The target is bacterial 4-oxalocrotonate tautomerase: MPYLNIKVSGEPSQAICEDVARTLTSLTAELLGKKPELTAVVVESVPVGRWFIGGASLASKDTSSFYLEIKITCGTNTKQQKAEYIRAIFSAMEGLLGKQDEASYIVIHEVNADAWGYQGMTQEYRFIAASNSVGGKL

The starting nanobody, numbered sequentially, is: ELQLVESGGGLVQAGGSLTVSCAASGFTFRYSVVGWSRQAPGKERELVAYIDILGETDYEDTVKGRFTISRDNAKNTLYLQMNSLKPEDTAMYYCARVELHTKRILYWGQGTQVTVSG

Backbone model:
Amino acid sequence: MPYLNIKVSGEPSQAICEDVARTLTSLTAELLGKKPELTAVVVESVPVGRWFIGGASLASKDTSSFYLEIKITCGTNTKQQKAEYIRAIFSAMEGLLGKQDEASYIVIHEVNADAWGYQGMTQEYRFIAASNSVGGKL
Amino acid sequence: ELQLVESGGGLVQAGGSLTVSCAASGFTFRYSVVGWSRQAPGKERELVAYIDILGETDYEDTVKGRFTISRDNAKNTLYLQMNSLKPEDTAMYYCARVELHTKRILYWGQGTQVTVSG
């Protein structure tokens, strides 16, 4: 159920984008316990002349950067899981994209269960429905 | 903070086998693309094999079918099993952290010498 949006500086090849998406899906499953088949990843490229760090473009700094946003349901991951995830993803992106500017950000958006969902249902509804189905079988 | 220490090099006869290993320290080994490079006397360093975070491997053409790279993430250890060794495989072998698509080496260790005679 998580949604991931990653911006990558420059013009990554399709092969790089596919490796990024597969790696993000795998690490999100391993480290945050999210289902791979319901993990959506969107990869965007941003020209180095339109990305600024410290007021200078990546083009002028001759450097690369990425920005990851991930949305998850509040209360489903611990502080330690999130810290490990941030560390692991930065390391993985260096392996896939090369050296990244230190100001490459990973943001974990924790969303209230009633404020998002997939297939037309809130995450709160899915939690209640799953609980009632288990209780209904008794 | 990542440290890479190679071991297992030595002298071996042509046609023989040898395993080199790399002890990595630090948390980042598990989340790194890692590989083996080699440098023969008078030649440039070349990446011979790498393994990505998901366990997928790739090999330089001259070692395909003879060399096998593997990793043990629980032990933070990288291995290279080298079979059917040839004199041209003689080189210093380096454990390395790799950028996947460019095959650039981000870090490397001190190396272990492999010498193939005969």

Structures and rankings alike come from computed predictions, and no affinity is measured.

## Step 1: Tyr31 and Arg97

Tyr31→Gly/Arg97→Gln ranks lower than the start, which remains the parent. Tyr31 rests against target Leu27, Leu31 and Ala88 and hydrogen-bonds to Glu84, whereas glycine offers only backbone bonds. Gln97 loses arginine's salt bridge to target Glu94 and its hydrogen bonds to Ser91. Either set of losses could explain the drop.

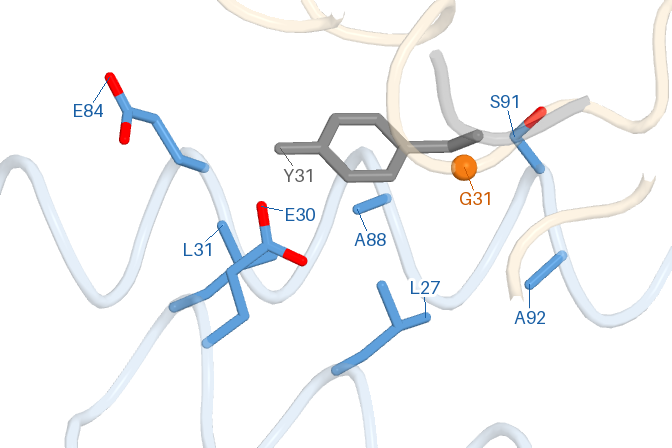
Tyr31→Gly, with the old side chain gray, the new residue orange, and target residues including Leu27, Leu31 and Glu84 blue. The close-ups each come from a single predicted structure, whose polar contacts are dashed; the text follows the consensus of the predictions, so the two can differ.

## Step 2: Thr28

Thr28→Lys in CDR1 is expected to reduce affinity. Threonine lies against target Ser91, while lysine sits beside target Arg87, which also loses its contact with binder Phe27. Repulsion between the two positive charges is the likely cost.

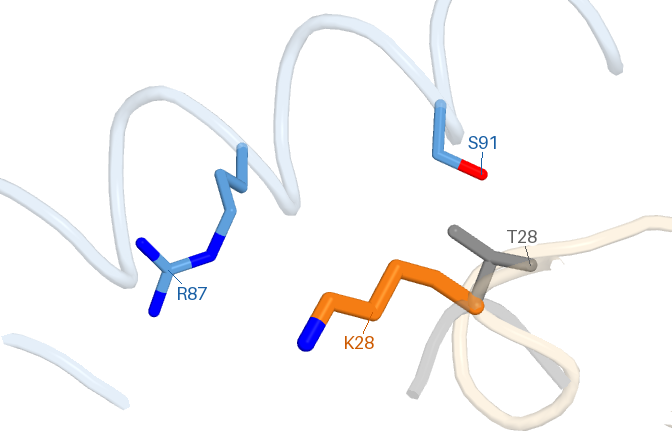
Thr28→Lys beside target Arg87 and Ser91.

## Step 3: Phe27 and Ser32

With Phe27→Asp/Ser32→Lys, predicted affinity increases, and this variant becomes the parent. Asp27 forms a salt bridge with target Arg87, where phenylalanine only packs, and Lys32 keeps serine's hydrogen bond to target Ser91. Binder Tyr31 switches its hydrogen bond from target Glu84 to Glu30. Charge pairing at Arg87 would fit step 2, but neither mutation is tested alone.

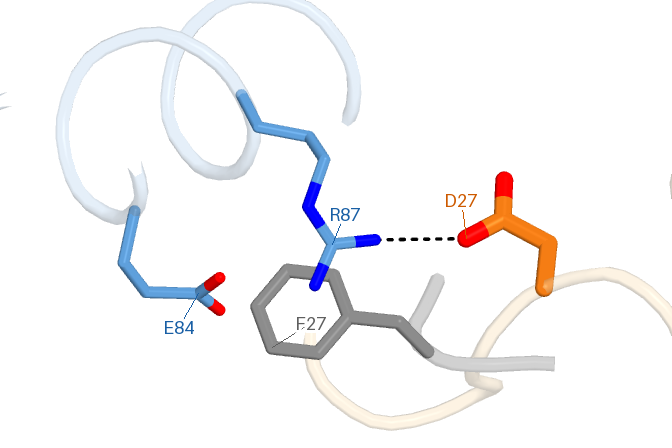
Phe27→Asp with target Glu84 and Arg87.

## Step 4: Leu54

Leu54→Lys in CDR2 brings a large predicted loss. Leucine leans on target Arg22, so lysine may put like charges together. The variant cannot be placed reliably on the target, however, so no contacts back up that guess.

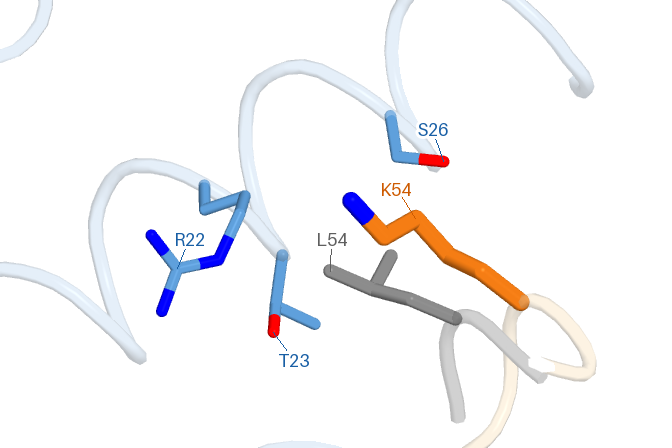
Leu54→Lys with target Arg22, Thr23 and Ser26.

## Step 5: Leu54

Leu54→Phe is predicted to be tolerated, ranking about level with the parent, and is not carried forward. The ring covers target Ser26 as well as Arg22. Losses elsewhere may offset this, as binder Val33 leaves target Gly95 and binder Ile53 leaves target Ala92.

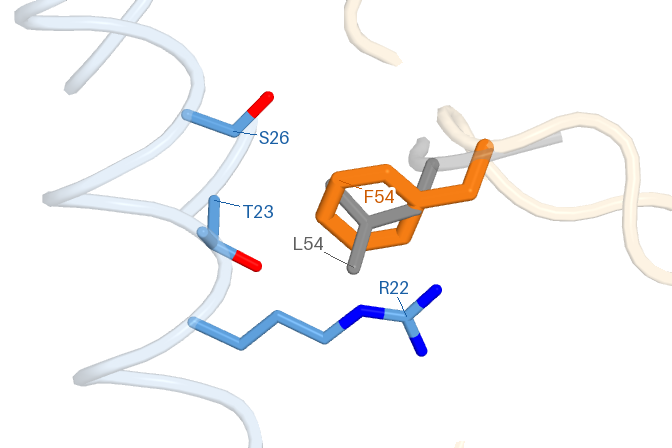
Leu54→Phe with target Arg22, Thr23 and Ser26.

## Step 6: Leu100

Leu100→Lys in CDR3 is expected to enhance affinity and joins the parent. Like leucine, lysine lies against target Leu96 and makes a backbone hydrogen bond with Gly95, but it adds a salt bridge to Asp19. That pairing apparently outweighs two like-charge approaches: Lys100 near target Arg22, and binder Asp52 near target Asp19.

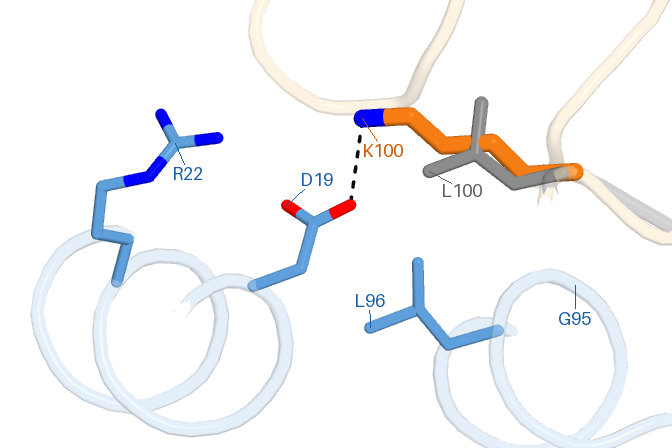
Leu100→Lys among target Asp19, Arg22, Gly95 and Leu96.

## Step 7: Leu54

Leu54→Asp ranks lower. An acid might seem a natural partner for target Arg22, but aspartate hydrogen-bonds to target Ser26 instead and gives up leucine's packing. Binder Ile53 also loses touch with target Thr23. This patch seems to favor nonpolar surface, which can lie along an arginine's hydrocarbon stem.

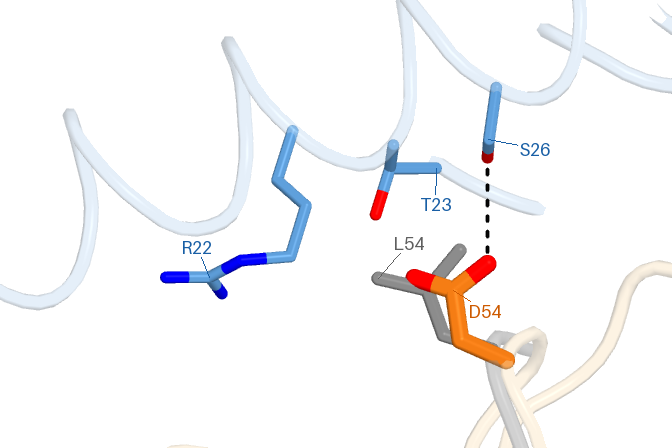
Leu54→Asp near target Arg22, Thr23 and Ser26.

## Step 8: Leu54 and Glu99

Leu54→Phe/Glu99→Gln leaves predicted affinity essentially unchanged, so the parent stays. Phe54 spans target Arg22, Thr23 and Ser26, and Gln99 adds a hydrogen bond to the backbone of target Leu97. Binder Ile53 meanwhile comes away from target Thr23 and Leu27, possibly cancelling the additions.

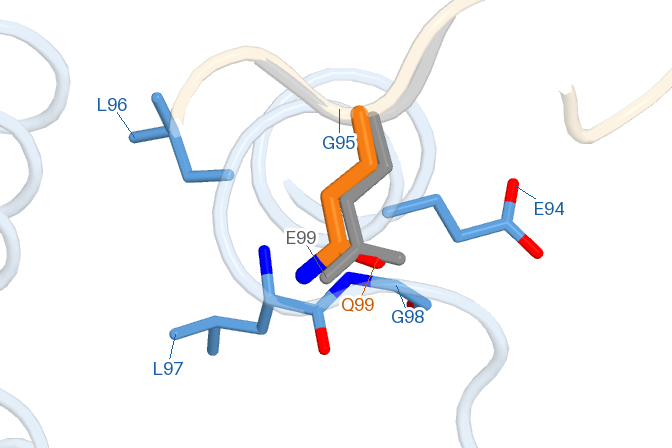
Glu99→Gln along target Glu94 to Gly98.

## Step 9: Val33 and Leu54

Val33→Ala/Leu54→Gln is predicted to be very damaging. The shorter Ala33 no longer reaches target Gly95, and polar Gln54 only grazes the patch around target Arg22. Weaker hydrophobic packing at both sites is a plausible cause, though their shares cannot be separated.

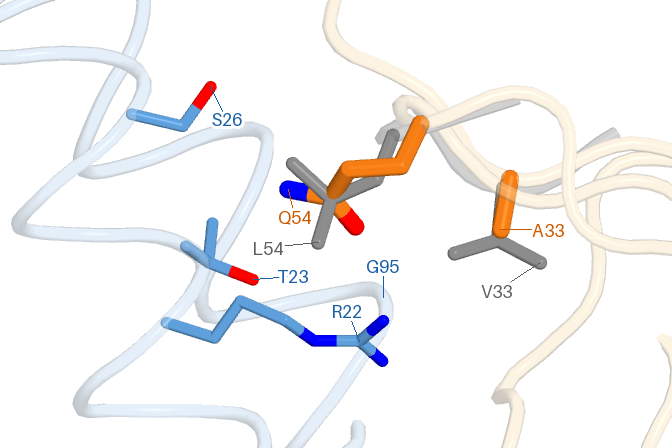
Val33→Ala/Leu54→Gln with target Arg22, Thr23, Ser26 and Gly95.

## Step 10: Lys100 and His101

For Lys100→Ser/His101→Tyr, predicted affinity decreases sharply. In the parent, both residues engage target Asp19, lysine by a salt bridge and histidine by a hydrogen bond, and His101 also touches target Ile16. Serine lacks the charge and tyrosine may be too bulky, but the modelled binding mode is too uncertain to check either idea.

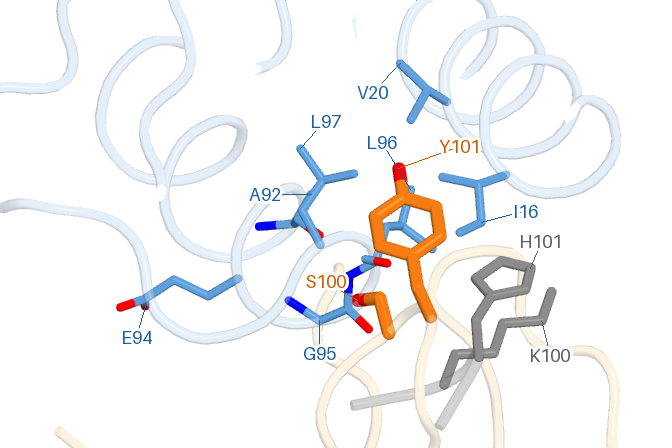
Lys100→Ser/His101→Tyr laid onto the parent's pose, with target residues including Ile16, Val20 and Leu96.

## Step 11: Glu99 and Lys100

Glu99→Ser/Lys100→Arg ranks far lower. Arg100 retains the salt bridge to target Asp19 and the backbone bond to Gly95, but not lysine's packing against Asp19 and Leu96. Ser99 trades packing against target Leu97 and Gly98 for a hydrogen bond to the Gly98 backbone. This suggests that close fit matters here alongside charge, with either mutation possibly responsible.

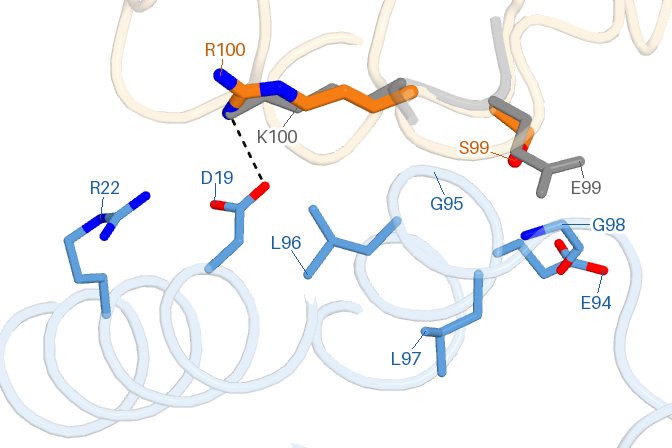
Glu99→Ser/Lys100→Arg with target Asp19, Arg22 and Glu94 to Gly98.

## Step 12: Lys32 and Leu54

Lys32→Phe/Leu54→Val gives a predicted loss. Phe32 settles against target Ser91, which lysine only brushes in this parent, but Val54 scarcely reaches target Arg22. Binder Tyr31 also loses a backbone bond to target Ala92. Valine may be too short, although Phe32 could contribute as well.

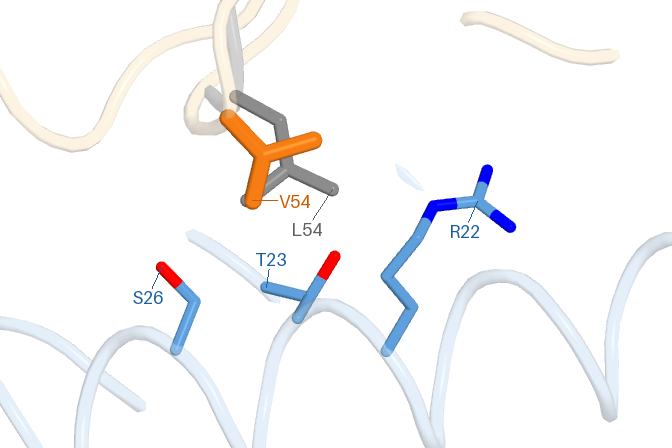
Leu54→Val near target Arg22, Thr23 and Ser26.

## Step 13: Arg97

Arg97→Asn is expected to reduce affinity. Arginine reaches from CDR3 to form a salt bridge with target Glu94 and a hydrogen bond with the Ser91 backbone, while asparagine makes no lasting contact. Unlike step 1, this isolates the position, and it suggests a need for arginine's length and charge.

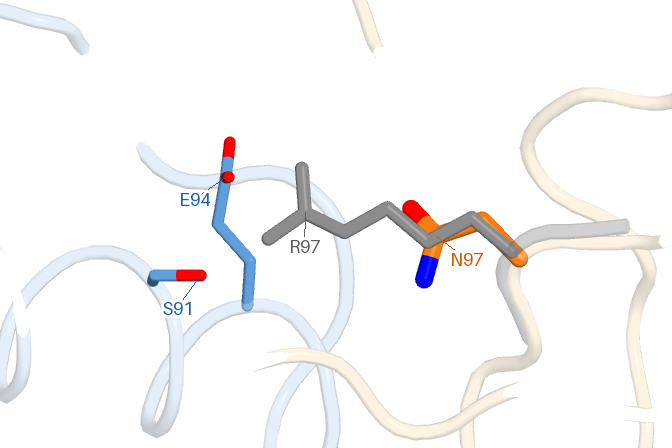
Arg97→Asn opposite target Ser91 and Glu94.

## Step 14: Leu54 and Ile105

Leu54→Phe/Ile105→Leu is predicted to be advantageous, and both mutations enter the parent. Phe54 again extends leucine's contact with target Arg22 to Thr23 and Ser26. Neither residue at binder position 105 holds a target contact, but neighboring Leu106 now meets target Gly98. Since the Phe54 variants in steps 5 and 8 are neutral, Leu105 may help indirectly by adjusting CDR3, though it is never tested alone.

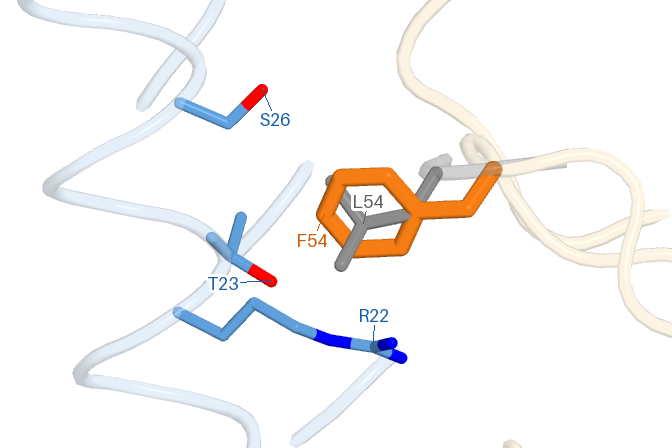
Leu54→Phe beside target Arg22, Thr23 and Ser26.

## Step 15: Lys32 and Lys100

With Lys32→Gly/Lys100→Leu, the predicted loss is large. Gly32 drops the hydrogen bond to target Ser91. Leu100 keeps its contacts with target Gly95 and Leu96 but cannot pair with Asp19, and binder Arg97 loses its salt bridge to target Glu94. Step 6 suggests that removing Lys100 accounts for some of the damage.

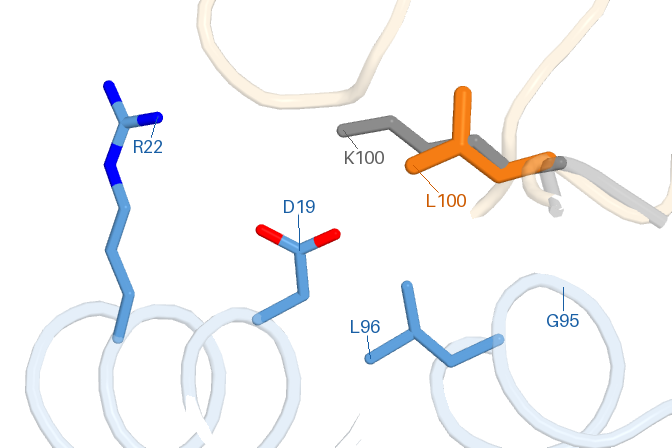
Lys100→Leu among target Asp19, Arg22, Gly95 and Leu96.

## Step 16: Glu99

Glu99→Tyr ranks lower and is set aside. The ring keeps contact with target Gly98 and gains Glu94 and Lys99, but leaves Leu97. Binder Val33, His101 and Leu106 lose their contacts with target Gly95, Ala15 and Gly98, respectively, so the extra bulk may unsettle the surrounding fit.

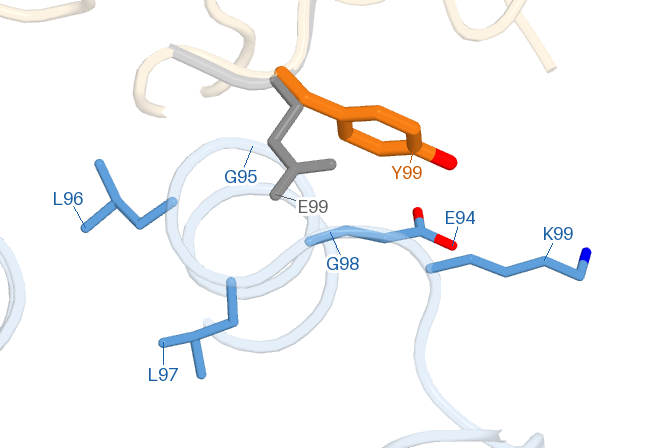
Glu99→Tyr along target Glu94 to Lys99.

## What the predictions favor

The best design comes from step 14 and ranks far higher than the start. It carries Phe27→Asp/Ser32→Lys/Leu54→Phe/Leu100→Lys/Ile105→Leu.

Its sequence is: ELQLVESGGGLVQAGGSLTVSCAASGDTFRYKVVGWSRQAPGKERELVAYIDIFGETDYEDTVKGRFTISRDNAKNTLYLQMNSLKPEDTAMYYCARVEKHTKRLLYWGQGTQVTVSG

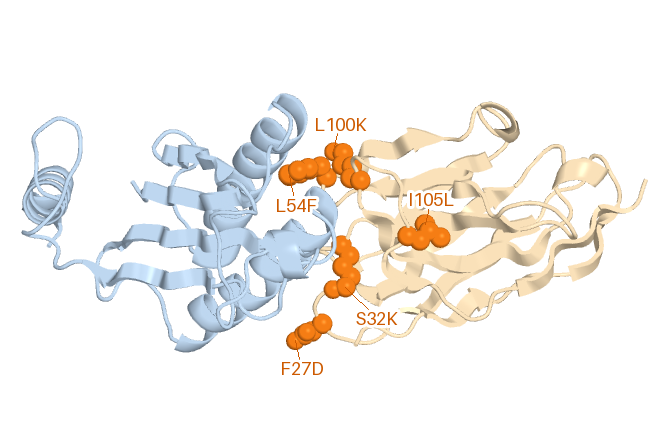
The final complex, with the target pale blue, the binder pale orange and the side chains that differ from the start as orange spheres.

On this mostly helical surface, the predictions favor complementary charges on side chains that also fit closely. Single mutations support binder Lys100 opposite target Asp19 and binder Arg97 opposite target Glu94. Asp27, facing target Arg87, and Lys32, bonding to target Ser91, are supported as a pair. The final model also links binder Arg30, Glu56 and His101 to target Glu30, Arg22 and Asp19, respectively, though none is tested individually.

For packing, the predictions favor a sizeable hydrophobic residue at binder position 54, either leucine or phenylalanine. The best design also keeps aromatic Tyr31 on target Leu27 and Leu31, and Val33 on target Gly95, with evidence for both coming only from double mutations. At binder position 99, glutamate or perhaps glutamine suits target Leu97 and Gly98.

The predictions argue against a positive charge beside target Arg87, either charge at binder position 54, tyrosine at 99, and shortening the side chains that carry the interface. A new hydrogen bond or a preserved salt bridge does not reliably make up for lost packing.